Interviewer: The target's only tryptophan lies in a strand at the binding site, between a glutamate and a serine. The target is a DUF4911 domain-containing protein from a Deltaproteobacteria bacterium, and the binder is a nanobody.

Target: MEKTVVFLVRLRKKDDIAFFNFILESYEGLGVSTILDPKEGLVKLEVPEGLEEEAREFLMGLKGEMDLEWSKL

Starting nanobody: QVQLQESGGGLVEAGGSLRLSCLGSGLTLSDYLMGWFRQAPGKEREFVASINSSGSRTNYADSVKGRFTISRDNAKNTVYLQMSSLKPEDTAVYYCAGVNSGTNFVWGQGTQVTVSS

Backbone model:
């Protein structure tokens, strides 16, 4: 049975949603994003359980690039 | 020390209504994007609804549109979730959450909602 871990992500600038998704796509198979609130920049990131650490590194790296906060669900 | 405190959960029959409250303590919620999330047993925590700092904009998960209403009373430092037409699949622990510029997410401890058939 495949399990996922889910991250809640807030992008302070709504224009960064497209940038976030573009960068996420370059990490083949890392995860799937879903926009929860487009005007407030609230996004869900679902990753396979075995890739949780990779997802944390991805989010931490992006936090240095854009105004981003996140919380594991 | 608890910064967000949910209340109003309980047992309710299908088709019934329930109002959840989320009280801010040590936080000025009018500065926060606020939301409700829920987690059913064995499932991941999922988005239910969000409301911007002024209360002028709301957003909902498709599964609750038309049945749930998020609102806020900034004078009382409180966010609400009015739930109507409840279904057994709405059974979950409901969490209040908030985020402000320059802060990480803040989470409440959750309140149990159980909908019996």
């Amino acid at each position: 049975m495949e399990k996922t871990v889910v991250f809640l992500v807030r992008l302070r600038k709504k224009d960064d949603i497209a940038f976030f998704n573009f960068i996420l796509e370059s990490y083949e198979g890392l995860g799937v994003s879903t926009i929860l609130d487009p005007k407030e920049g609230l996004v869900k990131l679902e990753v396979p359980e075995g890739l949780e650490e990779e997802a944390r590194e991805f989010l931490m790296g992006l936090k240095g690039e854009m105004d981003l906060e996140w919380s594991k669900l | 020390q608890v910064q967000l405190q949910e209340s109003g959960g309980g047992l309710v029959e299908a088709g019934g209504s329930l109002r959840l409250s989320c009280l801010g303590s040590g936080l000025t919620l009018s500065d926060y994007l606020m939301g409700w999330f829920r987690q059913a047993p064995g499932k991941e925590r999922e988005f239910v609804a969000s409301i911007n700092s002024s209360g002028s904009r709301t957003n909902y998960a498709d599964s609750v549109k038309g049945r749930f209403t998020i609102s806020r009373d900034n004078a009382k430092n409180t966010v609400y979730l009015q739930m109507s037409s409840l279904k057994p699949e709405d059974t979950a622990v409901y969490y209040c959450a908030g985020v402000n510029s320059g802060t990480n997410f803040v989470w409440g401890q959750g309140t149990q909602v159980t909908v019996s058939s």

How should I read the comparisons?

Designer: Structures and outcomes alike are model predictions, so real binding may differ. Numbering runs sequentially along each chain, without an antibody scheme.

Interviewer: N104 in the binder's CDR3 only grazes target E69. Does N104Y improve affinity?

Designer: No, predicted affinity drops. The model cannot place this variant reliably, and such a faint original contact doesn't explain why.

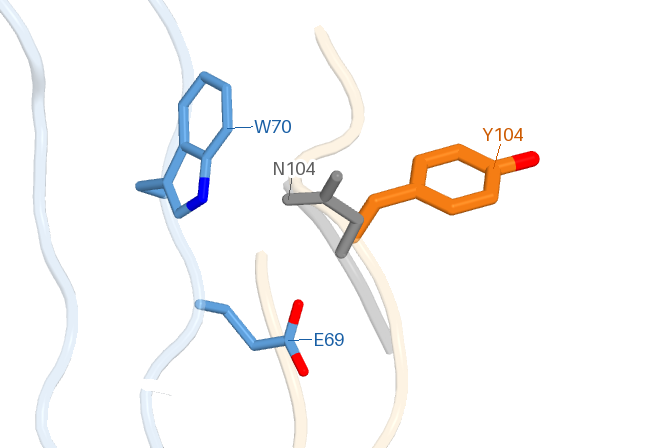
N104Y near target E69 and W70, with the old side chain gray, the new one orange and target residues blue. Here and below, any dashes link polar atoms that lie close in one sampled model; some don't hold up in repeat predictions, and the text doesn't count them.

Interviewer: Binder R57, in CDR2, forms a salt bridge with target D37 and rests against the similarly charged K39. Is binding lower or higher after R57F?

Designer: Lower, by prediction, with no dependable pose. An aromatic ring may suit this charged target loop poorly.

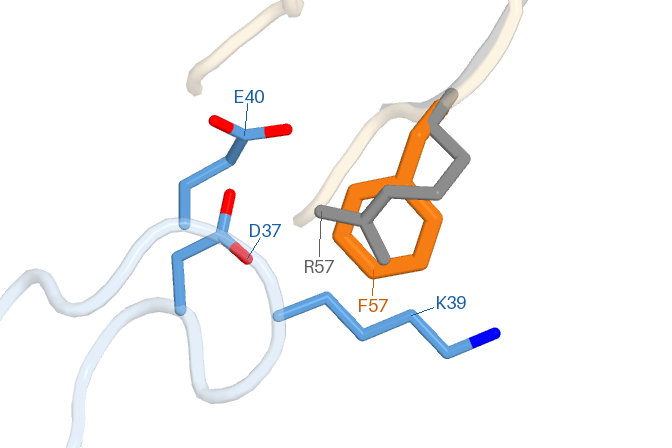
R57F, overlaid on the earlier pose, with target D37, K39 and E40.

Interviewer: Binder S50, also in CDR2, hydrogen-bonds to target D37. How does S50R compare with the current lead?

Designer: It probably underperforms, and its placement is uncertain. Arginine could pair with aspartate in principle, but may be too long for a spot where serine already reaches.

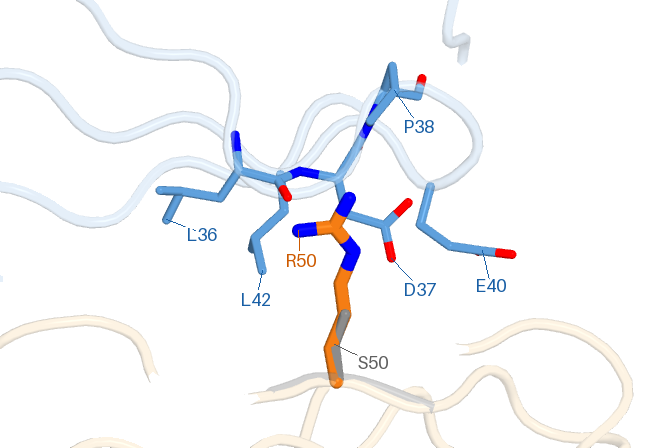
S50R, overlaid on the earlier pose, with target L36, D37 and E40.

Interviewer: Back at binder N104, beside target E69, does N104R retain, exceed or fall short of the lead's binding?

Designer: It is predicted to retain it, so the lead stays. Arginine still only brushes E69, forming no salt bridge, and binder E44 loses its hydrogen bond to target T4.

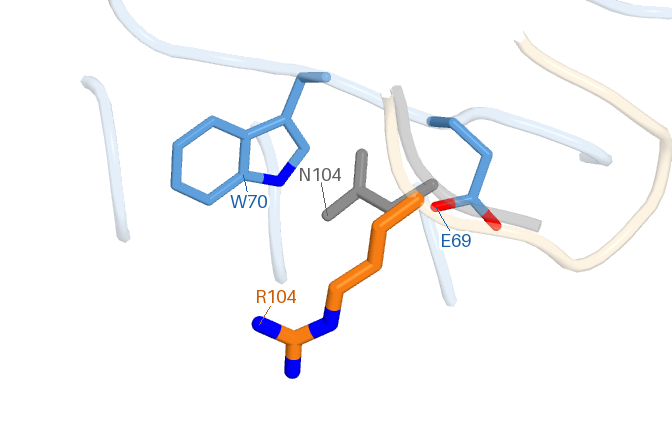
N104R with target E69 and W70.

Interviewer: L33 in the binder's CDR1 lies against target R10 and E40. Does L33N make a weaker binder?

Designer: Yes, weaker in the model, with no settled pose. Leucine plausibly covers the hydrocarbon stems of those charged side chains better than polar asparagine can.

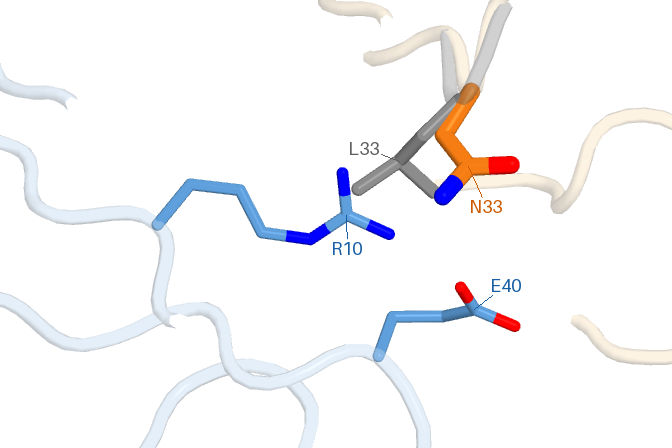
L33N, overlaid on the earlier pose, with target R10 and E40.

Interviewer: In CDR3, binder V99 touches target R10, while F105 contacts target L8, R10, L42, E69, W70 and S71. What is the expected effect of V99L with F105I?

Designer: They are expected to diminish binding, and no reliable complex emerges. I suspect the loss of that widely connected ring, but either replacement could be responsible.

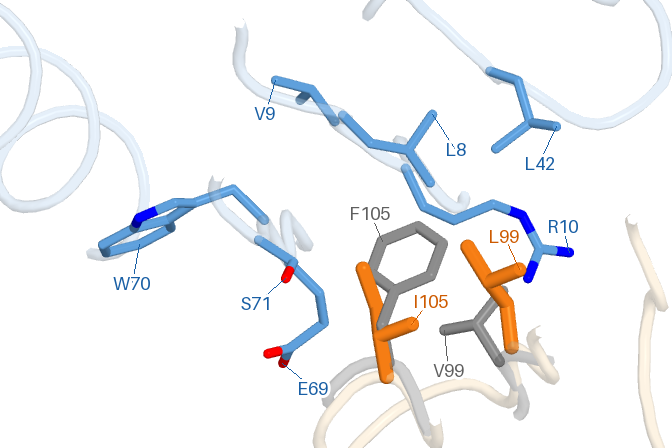
V99L and F105I with target L8, R10, L42 and W70.

Interviewer: Binder N59, in CDR2, hydrogen-bonds to the backbone of target L36 and touches D37. Does N59Y improve affinity?

Designer: Yes, predicted affinity improves, and this becomes the current lead. Tyrosine gives up the hydrogen bond but lies across target L36, D37 and P38, and that broader packing likely outweighs the loss. The backbone of binder G102 also gains a hydrogen bond to target E69.

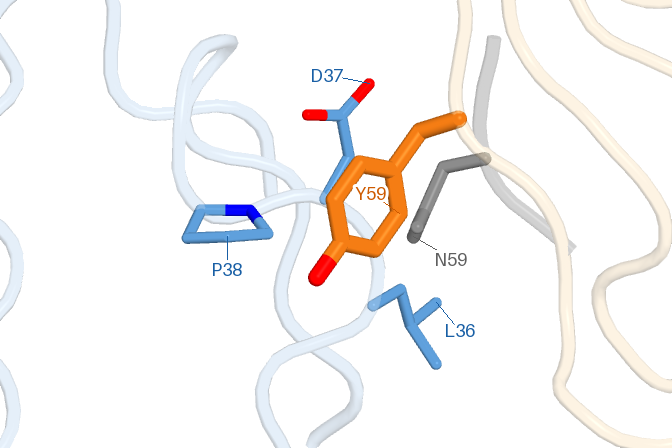
N59Y with target L36, D37 and P38.

Interviewer: Binder N52, in CDR2, sits against target E40. Is binding lower or higher after N52D?

Designer: Much lower, the model predicts, and it finds no convincing pose. The shape hardly changes, so repulsion between the new negative charge and E40 is the likely cause.

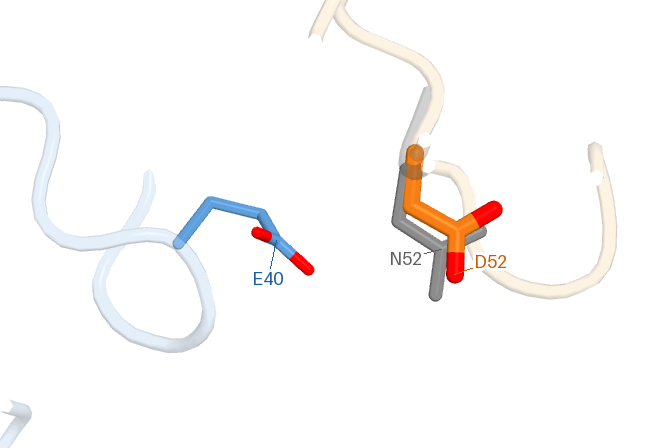
N52D with target E40.

Interviewer: Binder N104 still just skims target E69. How does N104G compare with the current lead?

Designer: It probably outperforms it, and is carried forward. Glycine barely reaches E69 either. Binder F105 gains contact with target V9, while binder S101 leaves target R12 and the G102 hydrogen bond disappears. Glycine may let CDR3 settle more comfortably, though the contacts alone don't explain the gain.

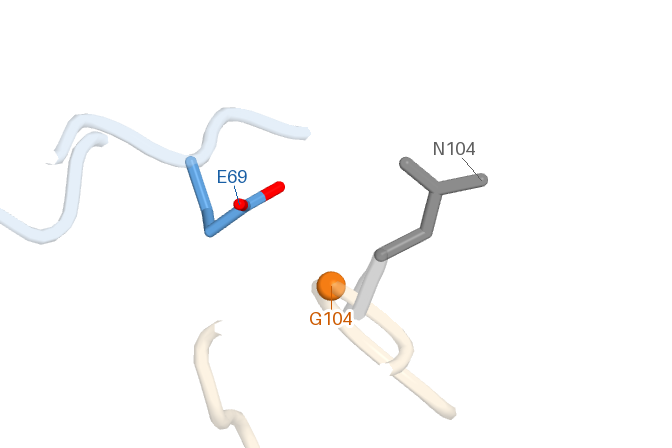
N104G with target E69.

Interviewer: Binder R57 now touches target K39 and forms a salt bridge with E40, while T103 in CDR3 has no steady contact. Does R57S with T103N retain, exceed or fall short of the lead's binding?

Designer: It exceeds it in the prediction, and both replacements stay. S57 only brushes target K39 and E40, and N103 brushes E69. Binder G102 regains its bond to E69, and F105 loses target V9. Removing a positive charge beside K39 may help, but neither replacement can take the credit alone.

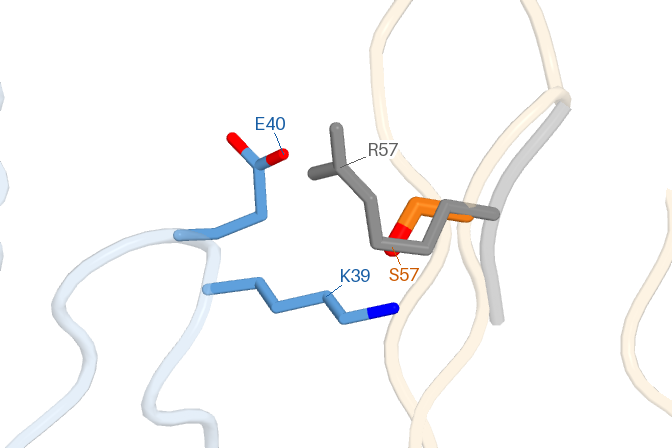
R57S with target K39 and E40.

Interviewer: Binder N52 meets target E40, and V99 now meets target R10 and E69. Do N52D and V99Q together make a weaker binder?

Designer: Yes, a weaker one is predicted. Q99 keeps its packing and adds a hydrogen bond to R10, but D52 puts like charge beside E40. Contacts shift elsewhere too, including lost hydrogen bonds from binder S101 and G102. The earlier N52D result makes aspartate the suspect, leaving glutamine's own effect unknown.

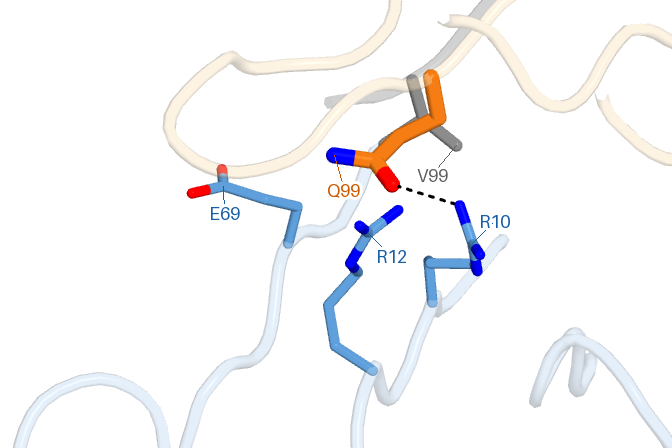
V99Q with target R10, R12 and E69.

Interviewer: In the current lead, S101 of CDR3 hydrogen-bonds to target D67. What is the expected effect of S101D?

Designer: It is expected to diminish binding. Aspartate gains a salt bridge with target R12 but loses the D67 bond. With acidic D67 and E69 nearby, a neutral hydroxyl seems the better fit.

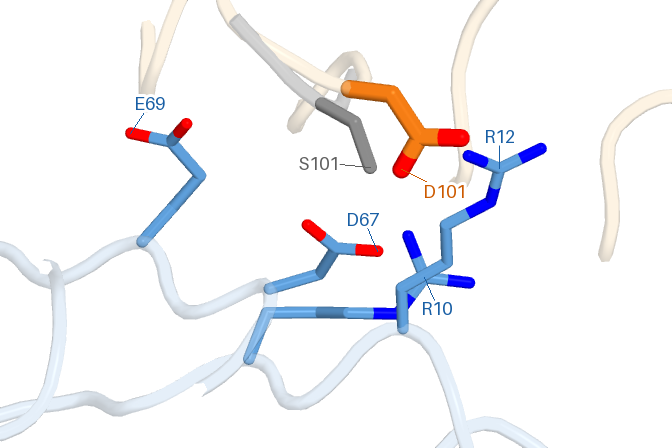
S101D with target R12, D67 and E69.

Interviewer: Binder V99 rests on target R10 and E69, and G104 grazes E69. Does V99G with G104D improve affinity?

Designer: No, predicted affinity drops sharply, and no trustworthy pose remains. The pair removes valine's packing and adds an acid near E69, and either could hurt.

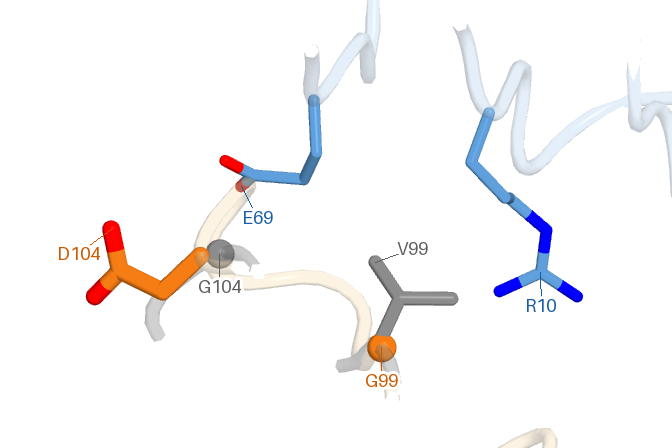
V99G and G104D, overlaid on the earlier pose, with target R10 and E69.

Interviewer: Binder N100, in CDR3, lightly touches target E69, and S101 bonds to target D67. Is binding lower or higher with N100D and S101D?

Designer: Lower in the model. D100 remains marginal, while D101 bridges to target R12 but sits close to the like charges of D67 and E69. S101D already loses ground alone, so N100D's share is unclear.

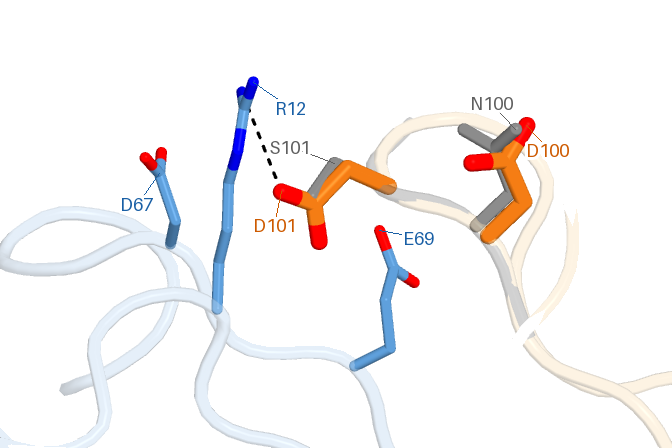
N100D and S101D with target R12, D67 and E69.

Interviewer: Binder L33 contacts target R10, E40 and L42, and Y59 covers target L36, D37 and P38. How does L33W with Y59T compare with the current lead?

Designer: It probably underperforms by a wide margin. Both new residues hydrogen-bond to target D37, but W33 loses R10, and T59 loses L36 and P38. The added bonds apparently cannot make up for the lost packing, though the two effects can't be separated.

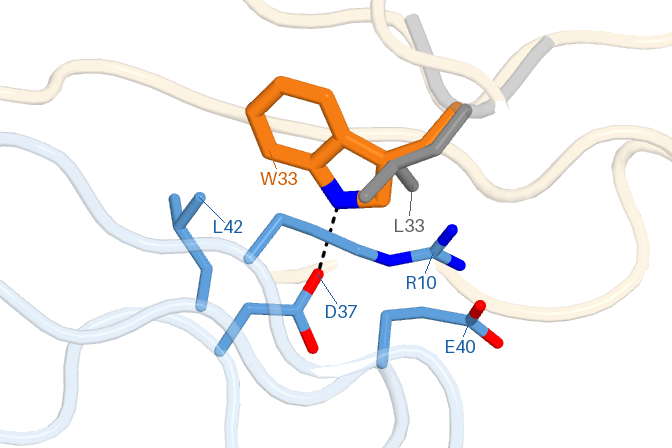
L33W with target R10, D37, E40 and L42.

Interviewer: Binder Y59 spans target L36 through P38, and G104 skims target E69. Does Y59N with G104N retain, exceed or fall short of the lead's binding?

Designer: It is predicted to fall far short. N59 recovers its bond to the L36 backbone but loses P38, and N104 barely reaches E69. Binder E44 and N52 gain hydrogen bonds to target T4 and E40, and binder S101 touches target R12. Still, undoing two individually helpful replacements is costly, consistent with their earlier gains.

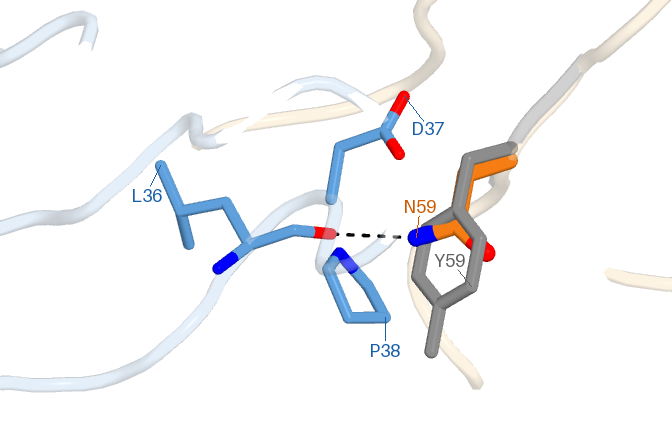
Y59N with target L36, D37 and P38.

Interviewer: Which design is best overall?

Designer: The one carrying R57S, N59Y, T103N and N104G. Its predicted binding is far better than the starting design's, and its modelled interface is confident.

Final nanobody: QVQLQESGGGLVEAGGSLRLSCLGSGLTLSDYLMGWFRQAPGKEREFVASINSSGSSTYYADSVKGRFTISRDNAKNTVYLQMSSLKPEDTAVYYCAGVNSGNGFVWGQGTQVTVSS

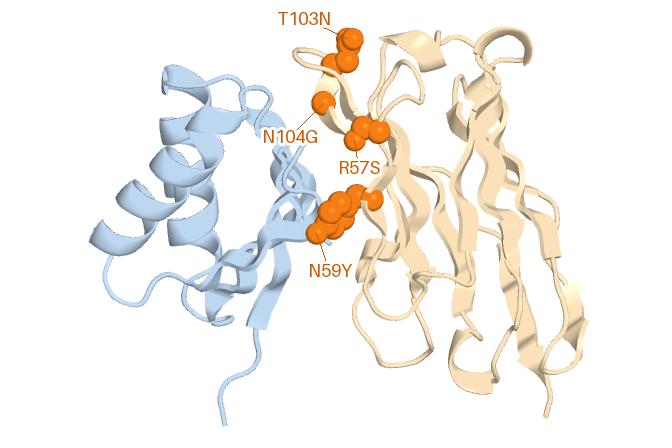
The final complex, with the target pale blue, the binder pale orange and side chains that differ from the start as orange spheres.

Interviewer: What does this target want from a binder?

Designer: The predictions favor aromatic cover over its strands. Binder F105 spans target L8, R10, L42 and E69 through S71. Framework F37 and W107 meet target L8, and F47 meets target L36 and L42, although those framework positions go unvaried here. Tyrosine at binder 59 suits target L36 through P38, while medium-sized hydrophobic residues, binder L33 and V99, suit target R10.

Around that core, the predictions favor small, neutral binder residues: S50 bonding to target D37, N52 beside target E40, S101 bonding to target D67, and glycine at 104. S57 and N103 are supported only as a pair. The model disfavors aspartate at binder 52 or 101, arginine at 50, asparagine at 33, and the aromatic replacements at 57 and 104. On this surface of mixed charges, a new salt bridge or hydrogen bond is no guarantee of better predicted binding, especially when it costs packing or brings like charges together.